# Mutating an antibody Fv against a bacterial glyoxalase

The target is a bacterial glyoxalase: MKLNAGIITSKLDETKKFYRDVLGFGVRFESDWYILLHTPDGNDEIAFLQPEHPGQAPVFQPAFNGKGVFLTIEVEDVDAEYKRIKELKIPVVVELKNEDWGDRHFAVVDPNGIGIDFVKHTAPGS

The starting Fv, its heavy (H:) and light (L:) chains each numbered sequentially: VH: EVKLLESGGGLVQPGGSQKLSCAASGFTFSDYEMSWVRQAPGKGLEWIGEIRAVNGNANYTPSLKDKFIISRDNAKNTLYLQMSKVRSEDTALYYCARVKNSLPDYWGQGTTLTVSS VL: DIVMTQAAFSNPVTLGTSASISCRSSKSLVGFKGIIFLYWYLQKPGQSPQLLIYQGSKRASGVPDRFSSSGSGTDFTLRISRVEAEDVGVYYCAQGKEFPYTFGGGTKLEIK

Backbone model:
Amino acid sequence: MKLNAGIITSKLDETKKFYRDVLGFGVRFESDWYILLHTPDGNDEIAFLQPEHPGQAPVFQPAFNGKGVFLTIEVEDVDAEYKRIKELKIPVVVELKNEDWGDRHFAVVDPNGIGIDFVKHTAPGS
Amino acid sequence: EVKLLESGGGLVQPGGSQKLSCAASGFTFSDYEMSWVRQAPGKGLEWIGEIRAVNGNANYTPSLKDKFIISRDNAKNTLYLQMSKVRSEDTALYYCARVKNSLPDYWGQGTTLTVSS
Amino acid sequence: DIVMTQAAFSNPVTLGTSASISCRSSKSLVGFKGIIFLYWYLQKPGQSPQLLIYQGSKRASGVPDRFSSSGSGTDFTLRISRVEAEDVGVYYCAQGKEFPYTFGGGTKLEIK
């Protein structure tokens, strides 16, 4: 069983450019109403789709409302990623920090309001 | 009109290094992922890898990732392939290609690398 | 890695008749939303490859409708109706579903 998410948004071009140019995602497939992106290593995928597409079942037509979704991106060097994001002038909404449970992370927001949490996991009490 | 022109091929000794270039025109270079594909004499096509439009991340055929580095300069509309530790099996025609939906939609004419002792 | 398999030669064909070129993948090329990550390229003698078919069956711009592609998720056929002398060359299938992207070994179309 494999999972990928589909996000229904009217901001396809802006979203593609953010994931491609800021996050280093590649474009595996693109049409005028649907984009399939892959992570930099190619192993994971996420899709973005235009709202109200007549070829989609009704459940897949309403736009994402901008709330209640985030992505966790595990990275080998979260400090380097933070520096890179700051150099690109991308607003950081959670500043780089250690959490009591062992994560070191920071977060940004994509064009759709989706939080993106860059994380290095460590054992608690490390 | 999309145009891709490779250069920098030639004769190289085994163990040596070479850098290939590809000049792009007729499209907005920074909007496209780019790829290198090679063809050994009398053989088929082998995907080398690709590079993102802006970010600089690249993916490679695993057997080549320690020998070849793909880079680009969007200000110069130029794609590069840095090759190191070349061997006779790296003798091939090297194509620059524009990527659309995973794989090339336009190809250059290629530049030949010949590796001989 | 997804292995793409083609015979090295097609059966020679008479001009004006049909030719078929087969391709098999070691893994299904059908992805999310039924997208088919199969491509066909033609390399004419002395030329660079050119895109013929993308997304399983869609013809690239400028490709005549006598070229068509069909298949199931692992078995694909490029069909060329009314073969012309200009169709001579090597036909490659390729997959764009997962890294590393891979090409078939190529099938040479021969005219009787």

All structures here are modeled, and every verdict on binding is computed from them rather than measured.

1. What happens on changing H:arginine 52 to serine? Predicted affinity is far lower. In CDR-H2, the arginine lies against target Gly24 and Gly26 and hydrogen-bonds to the backbones of Gly24 and Pro40. The mutant cannot be placed reliably on the target, perhaps because serine is too short to bridge these loops.

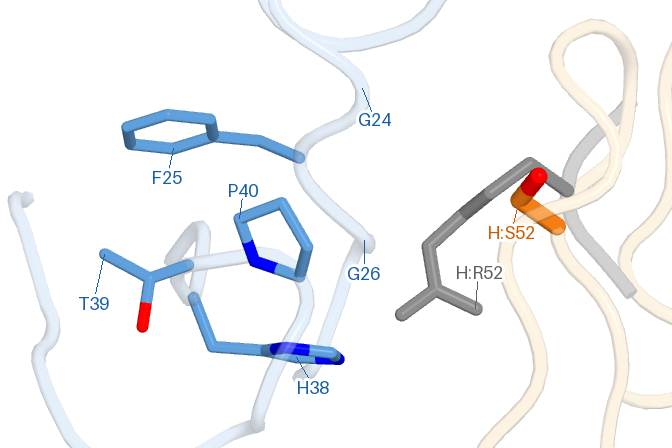
H:arginine 52 to serine, with the old side chain gray, the new one orange, and target residues, including Gly24, Gly26 and Pro40, blue. Only one of the repeated predictions is pictured each time, with dashes for its possible hydrogen bonds; the text follows the consensus of the predictions, so the two can differ.

2. How does L:tyrosine 101 to valine fare in CDR-L3? It outperforms the start in silico and becomes the parent sequence. The tyrosine hydrogen-bonds to target Arg28, whereas valine has no stable partner. Elsewhere, H:Arg52 lets go of target Gly24 and Gly26, while H:Asp31 gains packing and a salt bridge with target Arg20, so the benefit may be indirect.

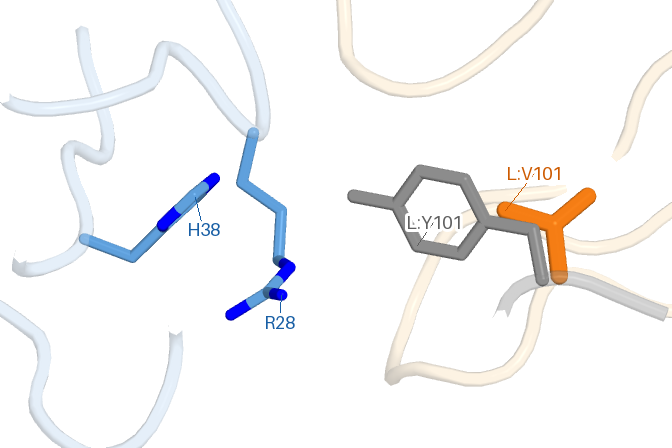
L:tyrosine 101 to valine, beside target Arg28 and His38.

3. What about H:asparagine 55 to serine with L:lysine 33 to phenylalanine? Predicted affinity is higher, and both mutations carry forward. In CDR-L1, the lysine touches target Gln56 and Phe60; the phenylalanine meets Trp33, Tyr34, Leu49 and Gln56, a largely hydrophobic patch that plausibly prefers a ring to a charge. H:Ser55 adds a hydrogen bond to the target's Gly24 backbone, so either mutation could be responsible.

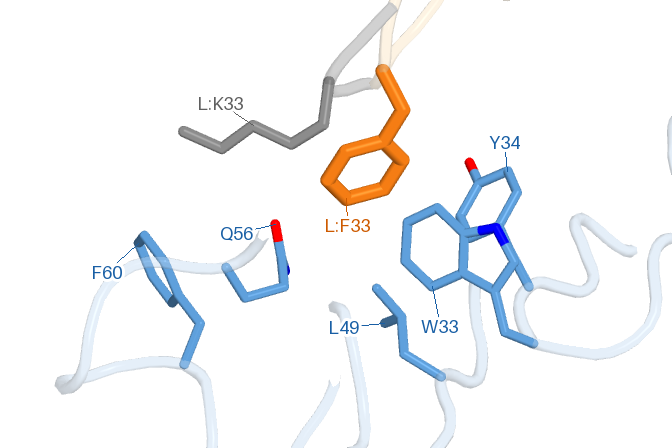
L:lysine 33 to phenylalanine, with target Trp33, Tyr34, Leu49, Gln56 and Phe60.

4. What follows from H:asparagine 59 to lysine, L:phenylalanine 32 to leucine and L:phenylalanine 33 to valine? The mutant greatly underperforms the parent sequence in silico. H:Lys59, in CDR-H2, loses the asparagine's hydrogen bond to the target's Asp41 backbone. L:Leu32 still touches target Asn4, but the small L:Val33 no longer reaches target Leu49 or Gln56. Both losses may contribute.

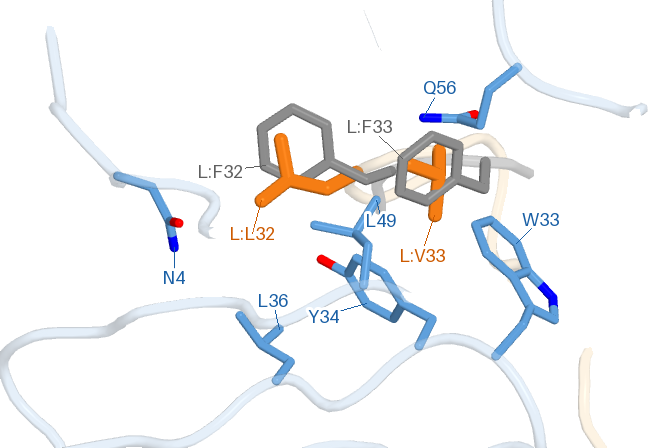
L:phenylalanine 32 to leucine and L:phenylalanine 33 to valine, with target Asn4, Trp33, Tyr34 and Leu49.

5. Does H:asparagine 57 to tyrosine help or hurt? Predicted affinity is lower. This CDR-H2 ring keeps the contact with target Pro40 and adds Asp41, but H:Arg52 stops packing against that proline, and H:Ser55 and H:Ser102 each lose a hydrogen bond to the target backbone. The added bulk may unsettle the surrounding fit.

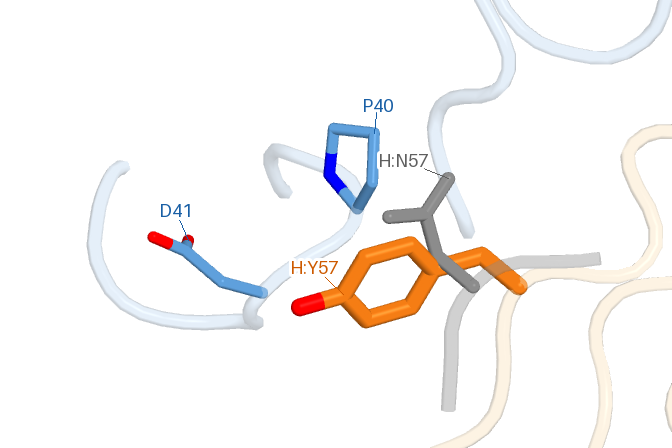
H:asparagine 57 to tyrosine, near target Pro40 and Asp41.

6. What does H:asparagine 59 to lysine do alone? It underperforms by a wide margin in silico, with no dependable binding mode, and so could account for mutant 4 by itself. Lysine might seem suited to the target's acidic Asp41, but the asparagine bonds to that residue's backbone, where a short amide probably fits better.

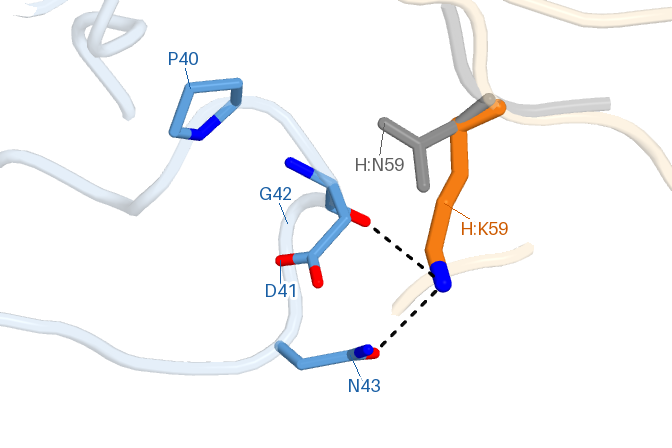
H:asparagine 59 to lysine, with target Pro40 through Asn43.

7. And H:asparagine 59 to arginine with L:phenylalanine 99 to aspartate? Predicted affinity is much lower. The modeled complex is too uncertain to interpret, but the mutations remove both the amide that bonds to target Asp41 and the CDR-L3 ring resting on target His38 and Gly42. Charged groups are costly to bury and may replace neither well.

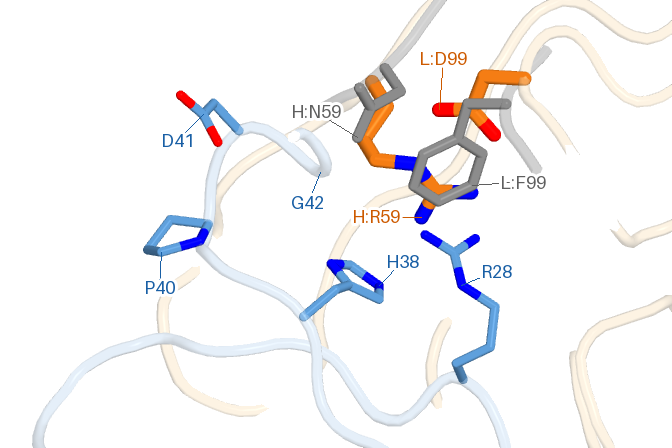
H:asparagine 59 to arginine and L:phenylalanine 99 to aspartate, overlaid on the parent pose near target His38, Asp41 and Gly42.

8. How do L:lysine 97 to aspartate and L:phenylalanine 99 to glutamine do together? In silico they underperform severely. L:Lys97 only grazes target Arg28, and although aspartate could attract that arginine, no trustworthy pose emerges. As in mutant 7, losing the ring against target His38 is a possible cause, though neither mutant isolates it.

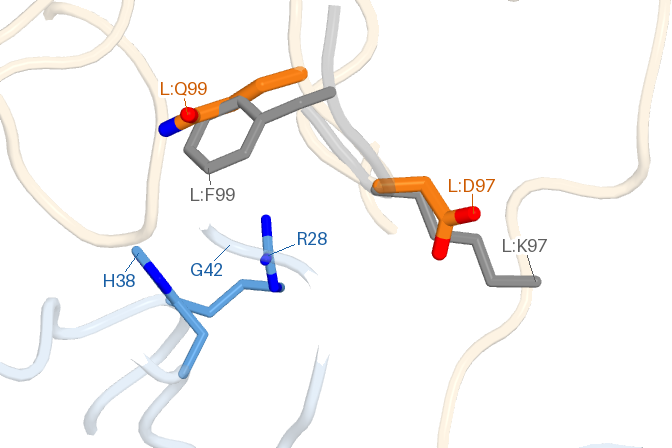
L:lysine 97 to aspartate and L:phenylalanine 99 to glutamine, with target Arg28, His38 and Gly42.

9. What comes of H:arginine 52 to glycine plus L:glycine 96 to tryptophan? Far lower predicted affinity is the result. Without a reliable pose, the reasons are tentative: glycine drops the side chain that holds target His38 and Pro40, while tryptophan may crowd a CDR-L3 position that just brushes target Arg28.

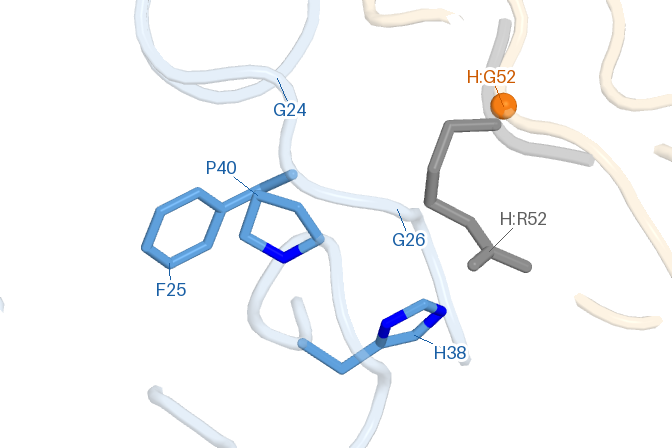
H:arginine 52 to glycine, overlaid on the parent pose near target Gly24, His38 and Pro40.

10. Where does H:arginine 52 to valine with H:serine 55 to arginine land? It roughly matches the parent sequence in silico and is not kept. Valine only skims target His38 and Pro40. H:Arg55 gives up the serine's hydrogen bond but lies against target Gly24 and Pro40 and forms a salt bridge with Glu81, albeit near the like-charged Arg84. The new arginine may compensate for the old.

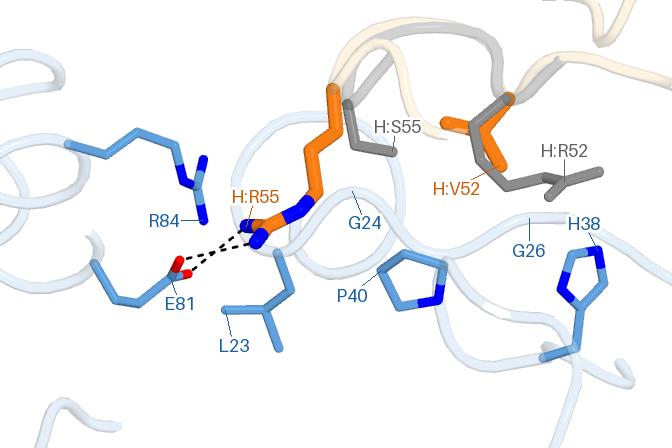
H:arginine 52 to valine and H:serine 55 to arginine, with target Gly24, Pro40, Glu81 and Arg84.

11. What is the effect of H:aspartate 31 to asparagine in CDR-H1? Predicted affinity is about the same, and aspartate stays. The salt bridge to target Arg20 disappears, yet the similarly shaped amide still packs against that residue and hydrogen-bonds to it, suggesting that the charge is dispensable.

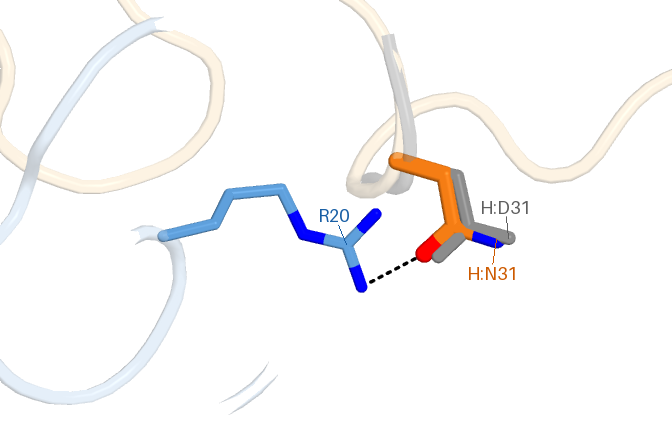
H:aspartate 31 to asparagine, beside target Arg20.

12. How does CDR-H2 respond to H:valine 54 to proline? This mutant underperforms heavily in silico. Both residues touch target Asp21, but H:Asp31 loses its packing and salt bridge with target Arg20, and H:Arg52 its packing with target Pro40. Proline's rigid backbone may reshape the loop, outweighing gains such as a salt bridge from L:Glu98 to target Lys2.

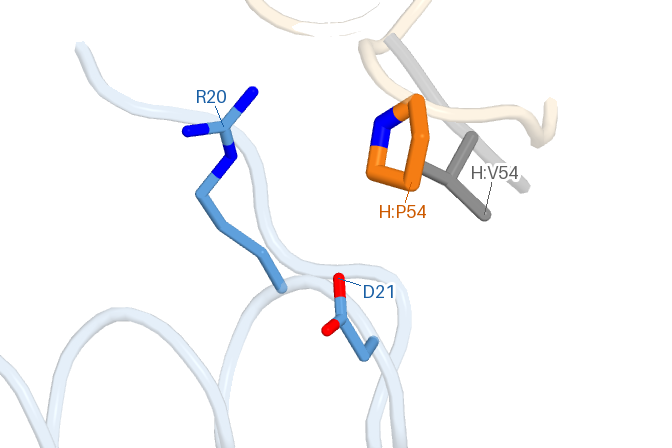
H:valine 54 to proline near target Arg20 and Asp21, with the parent binder overlaid on the mutant pose.

13. What if H:alanine 53 to isoleucine, H:serine 55 to isoleucine and L:isoleucine 35 to phenylalanine come together? Predicted affinity is sharply lower. L:Phe35 adds target Trp33 to its contacts with Phe29 and Tyr34, but H:Ile55 loses target Gly24. H:Ile53 stays against target Arg20, whose salt bridge switches from H:Asp31 to H:Glu33. The larger side chains may shift the heavy chain, though none can be singled out.

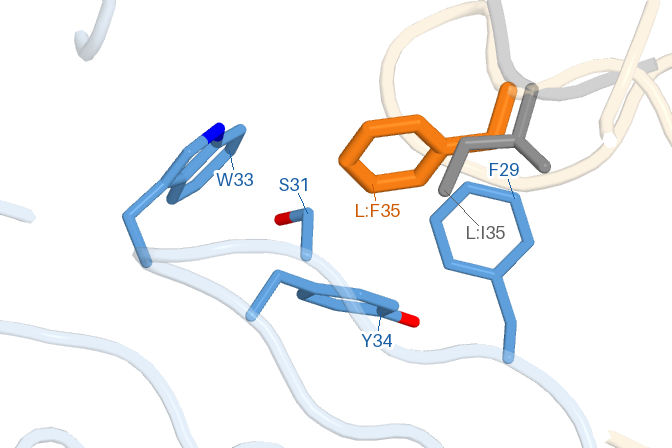
L:isoleucine 35 to phenylalanine, with target Phe29, Trp33 and Tyr34.

14. What results from H:serine 55 to alanine, H:proline 104 to methionine and L:leucine 38 to phenylalanine? The trio outperforms the parent sequence in silico and replaces it. Alanine gives up the serine's hold on target Gly24, and neither H:104 in CDR-H3 nor L:38 in CDR-L1 steadily touches the target, before or after. The contacts do not explain this gain.

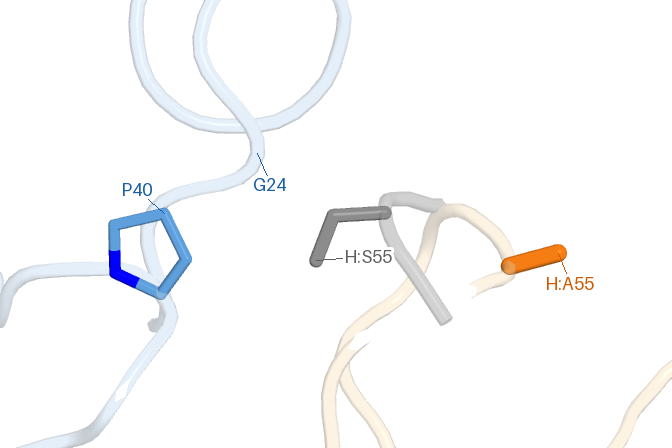
H:serine 55 to alanine, near target Gly24 and Pro40.

15. How about H:arginine 52 to leucine, H:asparagine 57 to tyrosine and L:phenylalanine 99 to tyrosine? Their predicted affinity is lower than the parent sequence's. Both tyrosines add contact with target Asp41. Leucine rests on target Gly26 and Pro40 but cannot supply the arginine's hydrogen bond, and H:Asp31 loses some contact with target Arg20. Extra packing may not repay the lost bonding.

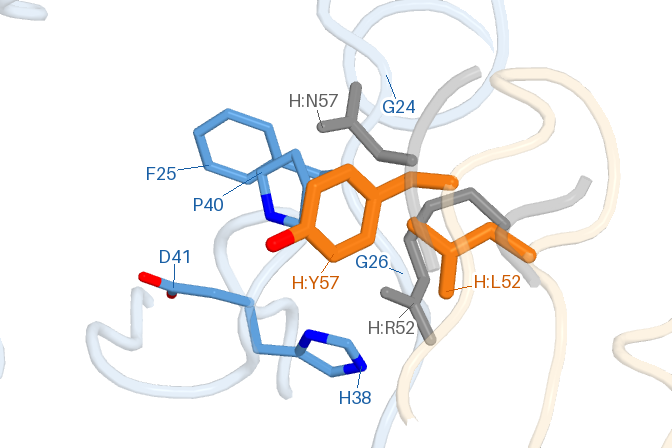
H:arginine 52 to leucine and H:asparagine 57 to tyrosine, with target Gly26, Pro40 and Asp41.

16. What do H:asparagine 57 to tyrosine and L:phenylalanine 99 to tyrosine do with H:Arg52 retained? They also underperform in silico. H:Tyr57 touches target Gly24 as well as Pro40, and L:Tyr99 keeps its packing while adding a hydrogen bond to target His38. These gains leave the drop unexplained, though mutant 5 casts suspicion on H:Tyr57.

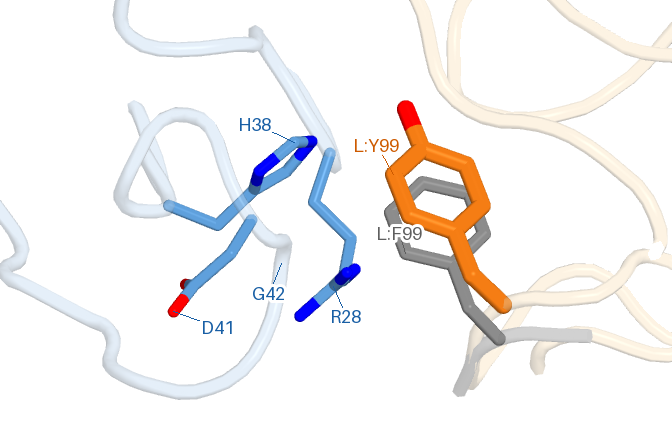
L:phenylalanine 99 to tyrosine, with target His38, Asp41 and Gly42.

The best design is mutant 14, with far higher predicted affinity than the start and a confidently modeled interface. It carries H:Ala55, H:Met104, L:Phe33, L:Phe38 and L:Val101.

Its sequence is: VH: EVKLLESGGGLVQPGGSQKLSCAASGFTFSDYEMSWVRQAPGKGLEWIGEIRAVAGNANYTPSLKDKFIISRDNAKNTLYLQMSKVRSEDTALYYCARVKNSLMDYWGQGTTLTVSS VL: DIVMTQAAFSNPVTLGTSASISCRSSKSLVGFFGIIFFYWYLQKPGQSPQLLIYQGSKRASGVPDRFSSSGSGTDFTLRISRVEAEDVGVYYCAQGKEFPVTFGGGTKLEIK

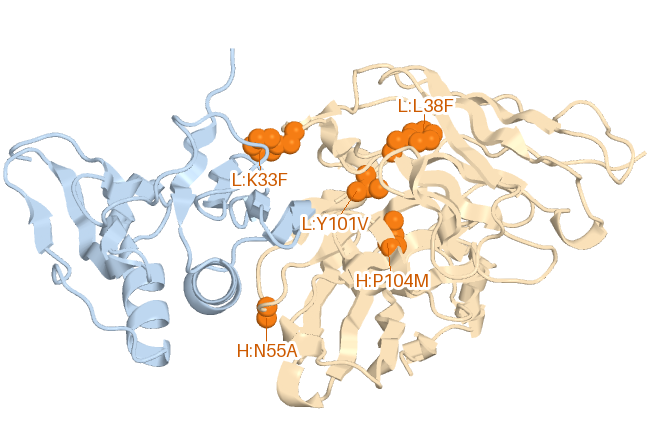
The final complex, with the target pale blue, the binder pale orange and side chains that differ from the start as orange spheres.

Against this target, the predictions favor hydrophobic packing from the light chain: L:Phe33 on the target's Trp33, Tyr34 and Leu49 patch, L:Ile35 and L:Phe37 on target Phe29, and L:Phe99 on target His38 and Gly42. They also prefer valine to tyrosine at L:101. From the heavy chain, they favor polar groups that bond to the target's backbone: H:Arg52 to Pro40, H:Asn59 to Asp41, and H:Glu33, H:Ser102 and H:Asn101 to Val27, Arg28 and Glu30, respectively. Either aspartate or asparagine at H:31 suits target Arg20.

The predictions disfavor long positive side chains at H:59, tyrosine at H:57, proline at H:54, and removing H:Arg52 without another arginine nearby. Aspartate or glutamine at L:99 also looks unfavorable, though each appears only alongside another mutation.